The target is the hydrogenase nickel incorporation protein HypA, from the Terrabacteria group.

Target sequence: MHEAGLARDLISKAEDLAIADGARRVTAVTVRIGALANVTGEHLREHFAEEAKGTLAEGAVVEVVQGPDGEGALSDPYSMDLLLVGIEVEEGG

Starting antibody Fv, numbered sequentially along each chain: VH: QVQLQQPGTELVKPGASVKLSCKASGYFSKGILIHWVKQRPGQGLEWIGHILPYNGNTNYNEKFKRMATLTVDKSSSTAYMQLSSLTSEDSAVYYCARSRIYSPRGFKYWGQGTSVTVSS VL: EIQMTQTTSSLSASLGDRVTISCRASQDIIQFLNWYQQKPDGTVKLLIYYAVLLKSGVPSRFSGSGSGTDYSLTISNLEQEDIATYFCQQDFPLPYTFGGGTKLEIK

All structures and binding effects here are computed predictions that only experiments could confirm.

## Design 1: VH 108 and VL 32

Introduced together, VH Lys108→His and VL Phe32→Ile are a large setback for predicted binding. In the parent sequence, meaning the best design so far, VH Lys108 in CDR-H3 forms a salt bridge with HypA Glu88, and VL Phe32 in CDR-L1 rests against HypA Val85. The mutant has no reliable modelled position on the target. Histidine is mostly uncharged and isoleucine lacks a broad aromatic face, so either mutation could be responsible. Neither is kept.

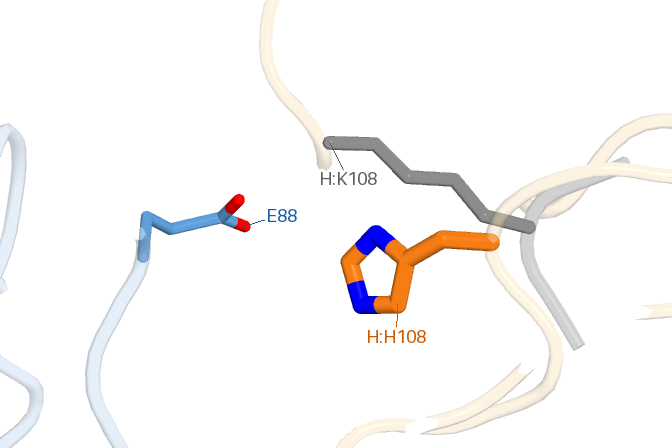
VH Lys108→His beside HypA Glu88, with the old side chain in gray, the new one in orange and the target in blue. Here and below, any dashes link polar atoms that lie close in one sampled model; the text counts only contacts that most of the models share.

## Design 2: VH 32 and 105

Relative to the parent sequence, VH Ile32→Pro with VH Arg105→Pro is predicted to strongly disfavor complex formation. Ile32 only grazes HypA Glu91, whereas Arg105 hydrogen-bonds to HypA Thr30 and forms salt bridges with Glu63 and Glu88, all on target strands. No dependable complex emerges for the mutant. Proline cannot replace these polar contacts, and its constrained backbone may distort either loop. The parent sequence stays.

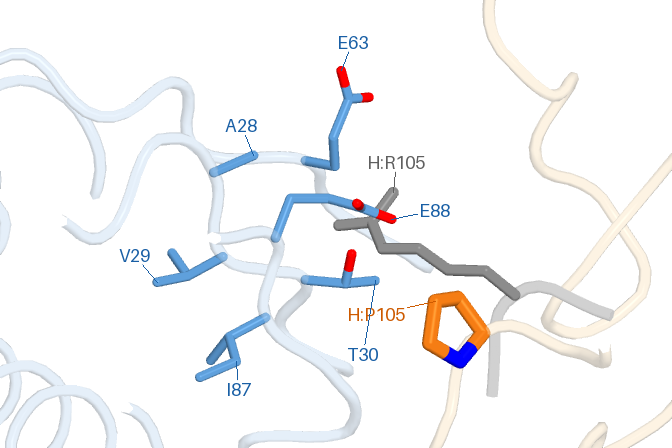
VH Arg105→Pro, with HypA residues including Thr30, Glu63 and Glu88.

## Design 3: VH 98

The sequence containing VH Arg98→Gln is expected to bind far more loosely. Arg98, at the base of CDR-H3, pairs with HypA Glu91 near the target's C-terminus. Glutamine can donate hydrogen bonds but carries no charge. Although the mutant's contacts are uncertain, this single mutation suggests that the salt bridge matters, and arginine is retained.

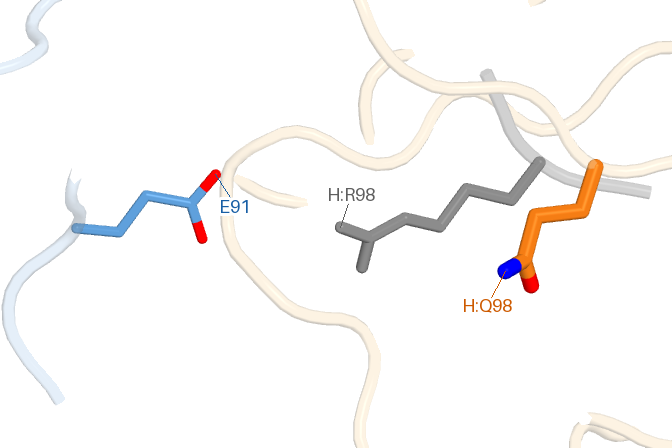
VH Arg98→Gln beside HypA Glu91.

## Design 4: VH 27 and 102

In the model, VH Tyr27→Trp with VH Tyr102→Gln greatly weakens the interface. Tyr27 in CDR-H1 hydrogen-bonds to the backbone of HypA Gly92. Tyr102 in CDR-H3 lies against the target's helical residues Leu17, Ala20 and Asp21, while its backbone bonds to that of HypA Ile87. The mutant cannot be placed with confidence. Losing the hydroxyl at 27, the ring at 102, or both may be the cause, and the pair is dropped.

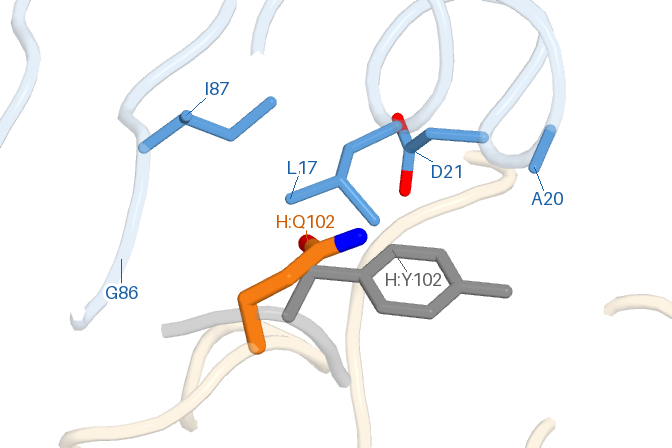
VH Tyr102→Gln laid onto the parent's pose, near HypA Leu17, Ala20, Asp21 and Ile87.

## Design 5: VH 105 and VL 30

Following VH Arg105→Tyr and VL Ile30→Arg, predicted affinity decreases sharply. Tyrosine removes the charge that pairs with HypA Glu63 and Glu88. In CDR-L1, arginine puts a long charged side chain where isoleucine meets HypA Tyr78. Either could hurt, and there is no trustworthy mutant structure to distinguish them. The parent sequence is unchanged.

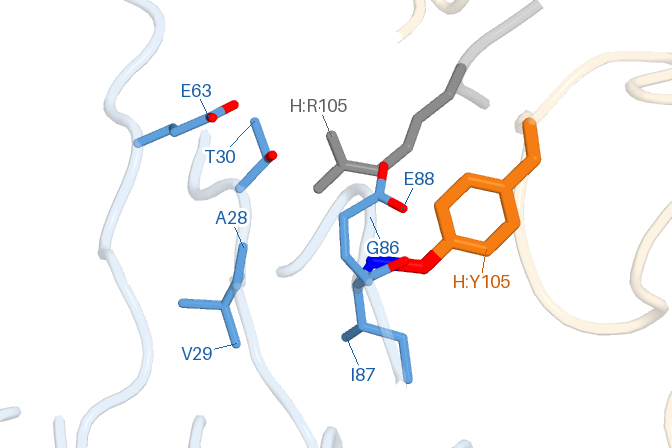
VH Arg105→Tyr, with HypA residues including Thr30, Glu63 and Glu88.

## Design 6: VH 108

On its own, VH Lys108→Gln is a large setback for predicted binding. Glutamine is polar but cannot form lysine's salt bridge with HypA Glu88, and the modelled binding mode becomes uncertain. As with histidine in design 1, the result is consistent with a need for positive charge here. Lysine stays.

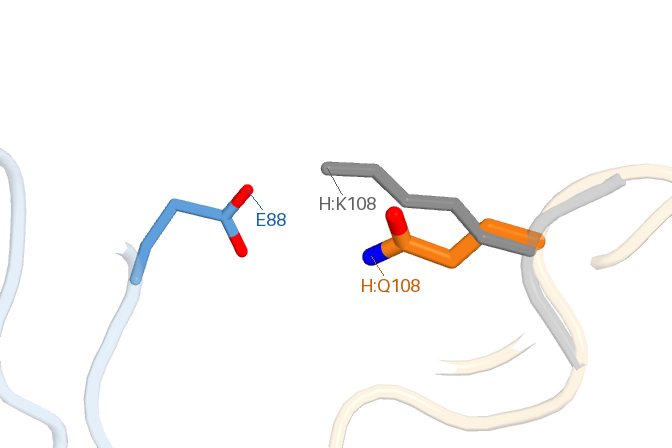
VH Lys108→Gln laid onto the parent's pose, beside HypA Glu88.

## Design 7: VH 31 and 103

Compared with the parent sequence, VH Gly31→Thr with VH Ser103→Thr is computed to strongly disfavor complex formation. Gly31 in CDR-H1 hydrogen-bonds through its backbone to HypA Asp21, and Ser103 in CDR-H3 just brushes HypA Gly86 and Ile87. Threonine adds a branch close to the backbone, which might crowd either site or change the loop's shape. The mutant has no well-defined placement, and both mutations are discarded.

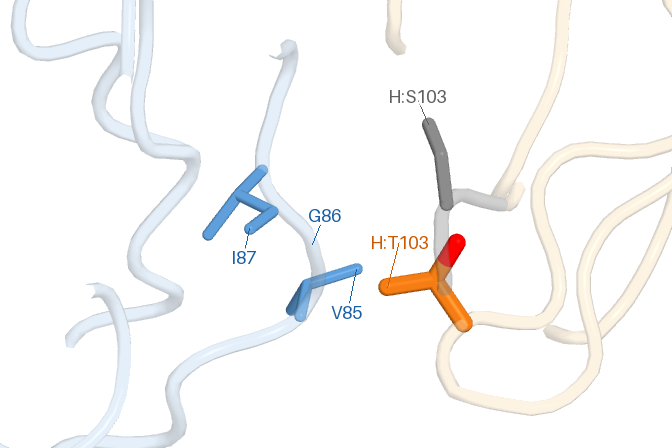
VH Ser103→Thr beside HypA Val85, Gly86 and Ile87.

## Design 8: VH 103

The sequence containing only VH Ser103→Thr is predicted to bind more loosely. Serine's faint contact with HypA Gly86 and Ile87 does not explain this, and the mutant's geometry is again unreliable. There may be little room for an extra methyl group. The loss is smaller than in design 7, suggesting that VH Gly31→Thr adds a penalty there. Serine is retained.

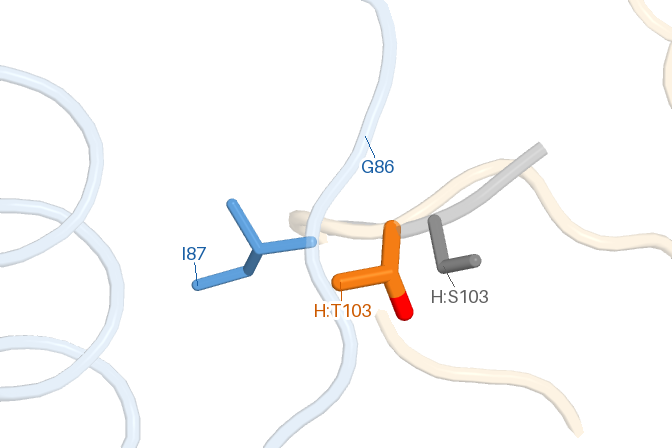
VH Ser103→Thr beside HypA Gly86 and Ile87.

## Design 9: VL 50 and 53

The model indicates that VL Tyr50→Asp with VL Leu53→Gln greatly weakens the interface. These CDR-L2 residues cover the target's strands: Tyr50 lies over HypA Arg32, Val65 and Val85, and Leu53 against HypA Glu63 and Val65. No convincing mutant complex is found. Polar replacements probably suit the valines poorly, even with Arg32 available as a partner for aspartate. Neither mutation is carried forward.

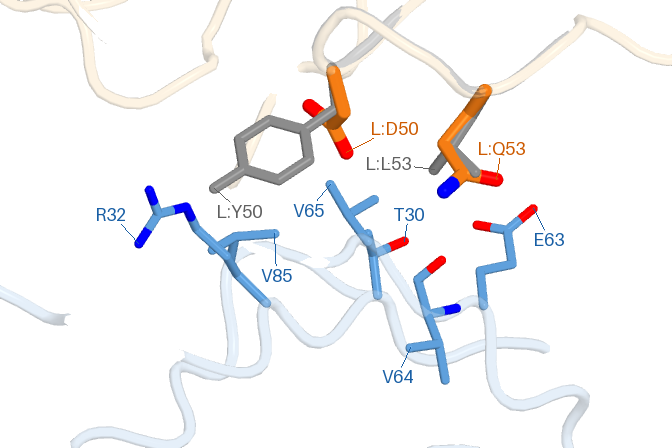
VL Tyr50→Asp and Leu53→Gln laid onto the parent's pose, near HypA Arg32, Glu63, Val65 and Val85.

## Design 10: VH 27 and 102

After VH Tyr27→His and VH Tyr102→Leu, computed affinity falls far below that of the parent sequence. The new contacts cannot be assigned. Histidine may be too short to reach the HypA Gly92 backbone, while leucine offers the target helix a hydrophobic surface but no flat ring. As in design 4, the two effects cannot be separated, and both tyrosines stay.

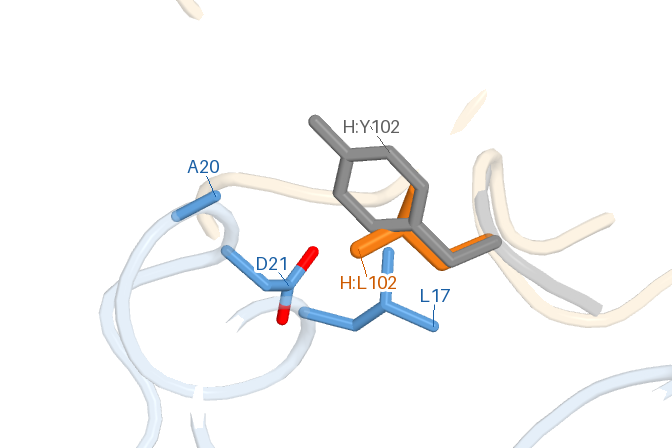
VH Tyr102→Leu beside HypA Leu17, Ala20 and Asp21.

## Design 11: VH 102

Introduced alone, VH Tyr102→Trp is a roughly neutral change for predicted binding. Tryptophan still meets HypA Leu17 and Asp21 and keeps the backbone hydrogen bond with Ile87. Contact with HypA Ala20 disappears, as does the bond from VL Gln31 to the HypA Gln66 backbone. A larger ring thus seems tolerated without any net benefit, and the parent sequence stands.

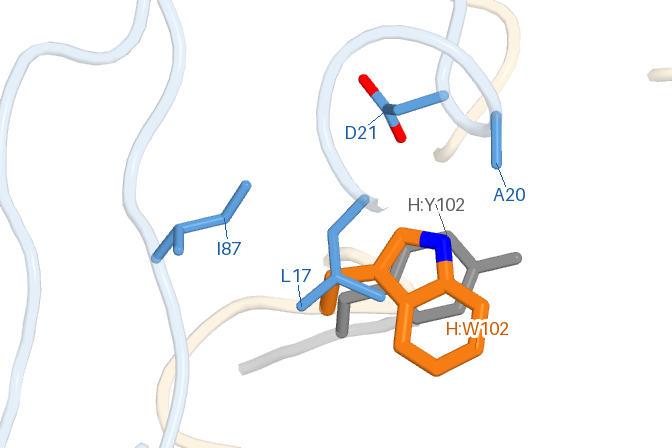
VH Tyr102→Trp with HypA Leu17, Ala20, Asp21 and Ile87.

## Design 12: VH 104 and VL 50

Relative to the parent sequence, VH Pro104→Val with VL Tyr50→Leu is predicted to favor complex formation. Pro104 contacts HypA Val85 and Gly86, whereas valine contacts Val85 and Thr30. VL Leu50 keeps the contact with HypA Val65 but gives up Arg32 and Val85. Valine may fit the strand surface better or relax CDR-H3, though neither mutation is tested alone. Both enter the parent sequence.

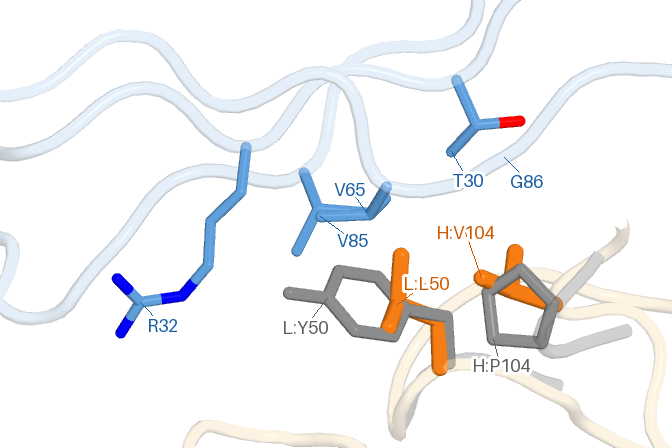
VH Pro104→Val and VL Tyr50→Leu with HypA Thr30, Arg32, Val65, Val85 and Gly86.

## Design 13: VH 102

The sequence containing VH Tyr102→His is expected to bind far more tightly than its parent. Histidine preserves the contact with HypA Leu17 and the backbone bond with Ile87, and replaces packing against Ala20 and Asp21 with a hydrogen bond to Asp21. Elsewhere, VL Tyr49 gains packing against HypA Glu63, while VH Lys30 loses contact with HypA Gly22 and VH Arg100 loses its salt bridge to HypA Asp21. A compact polar ring may suit this partly hydrophobic, partly acidic helix better than tyrosine or tryptophan does. His102 is carried forward.

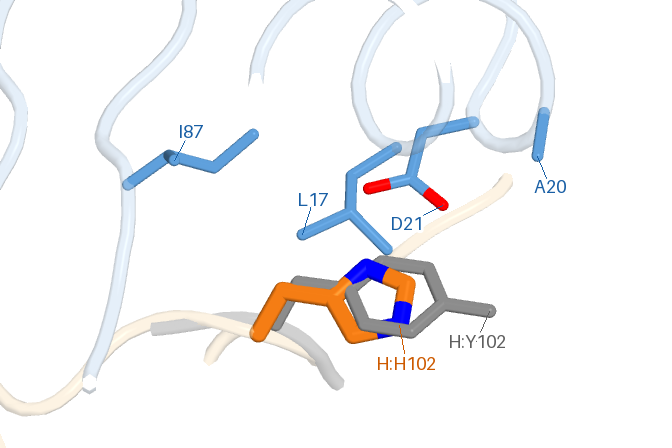
VH Tyr102→His with HypA Leu17, Ala20, Asp21 and Ile87.

## Design 14: VH 101 and VL 50

In the model, VH Ile101→Arg with the reversion VL Leu50→Tyr strengthens the interface. Ile101 merely lies against HypA Asp21, whereas arginine forms a salt bridge with it. VL Tyr50 again covers HypA Arg32, Val65 and Val85, and VL Ile30 gains contact with the same Arg32. VH His102 loses its hydrogen bond to HypA Asp21, so that bond appears dispensable in this setting. The gain could come from charge pairing, restored packing or both, and both mutations are kept.

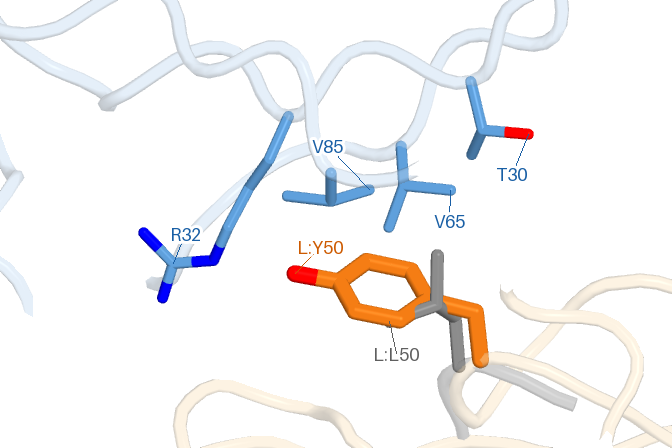
VL Leu50→Tyr with HypA Thr30, Arg32, Val65 and Val85.

## Design 15: VH 29

Following VH Ser29→Asp, predicted affinity is roughly maintained. Ser29 in CDR-H1 makes only glancing contact with HypA Gly92, and aspartate finds no consistent partner. VH Lys30 loses its hydrogen bond to the HypA Ala20 backbone at little apparent cost. Position 29 seems peripheral, and the mutation is not adopted.

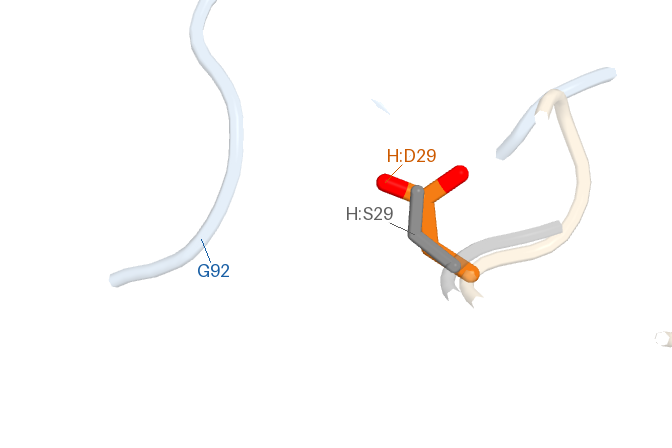
VH Ser29→Asp beside HypA Gly92.

## What HypA wants from a binder

The best sequence is design 14, predicted to bind far better than the start. It carries VH Ile101→Arg, Tyr102→His and Pro104→Val, with VL back at its starting sequence.

Final Fv: VH: QVQLQQPGTELVKPGASVKLSCKASGYFSKGILIHWVKQRPGQGLEWIGHILPYNGNTNYNEKFKRMATLTVDKSSSTAYMQLSSLTSEDSAVYYCARSRRHSVRGFKYWGQGTSVTVSS VL: EIQMTQTTSSLSASLGDRVTISCRASQDIIQFLNWYQQKPDGTVKLLIYYAVLLKSGVPSRFSGSGSGTDYSLTISNLEQEDIATYFCQQDFPLPYTFGGGTKLEIK

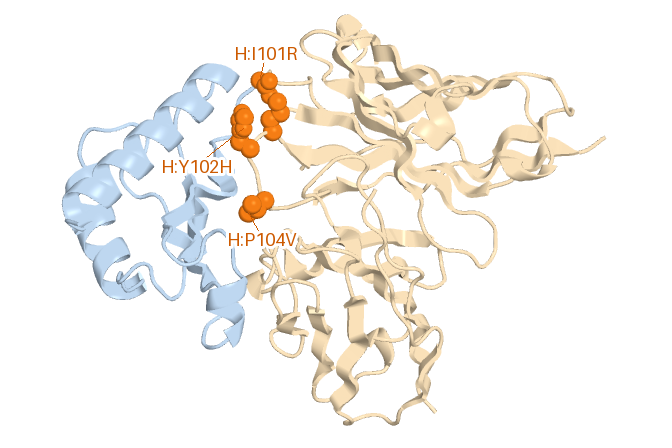
The whole final complex, with HypA in pale blue, the Fv in pale orange and side chains that differ from the start as orange spheres.

The predictions favor a positively charged CDR-H3 facing the target's acidic residues. In the final model, VH Arg98 and Arg100 pair with HypA Glu91, VH Arg101 with HypA Asp21, and VH Arg105 with HypA Glu63 and Glu88. Single mutations support keeping the charge at VH 98 and 108, although the Lys108 salt bridge of the starting complex is not among the final contacts.

Within that loop, the predictions favor a compact polar ring at VH 102, set against HypA Leu17 with its backbone bonded to Ile87. They prefer serine to threonine at VH 103, where it ends up hydrogen-bonded to HypA Glu88. A small hydrophobic valine at VH 104 fits against HypA Thr30 and Val85, though its support comes from a paired mutation. In VL, aromatic and aliphatic side chains at 32, 50, 52 and 53 cover the patch formed by HypA Val65 and Val85.

The predictions argue against neutralizing the basic CDR-H3 residues or adding a branch at VH 103. With less certainty, because the mutations come in pairs, they also disfavor threonine at VH 31, proline at VH 32 or 105, nonaromatic side chains at VH 102, and polar replacements over the target's valine patch.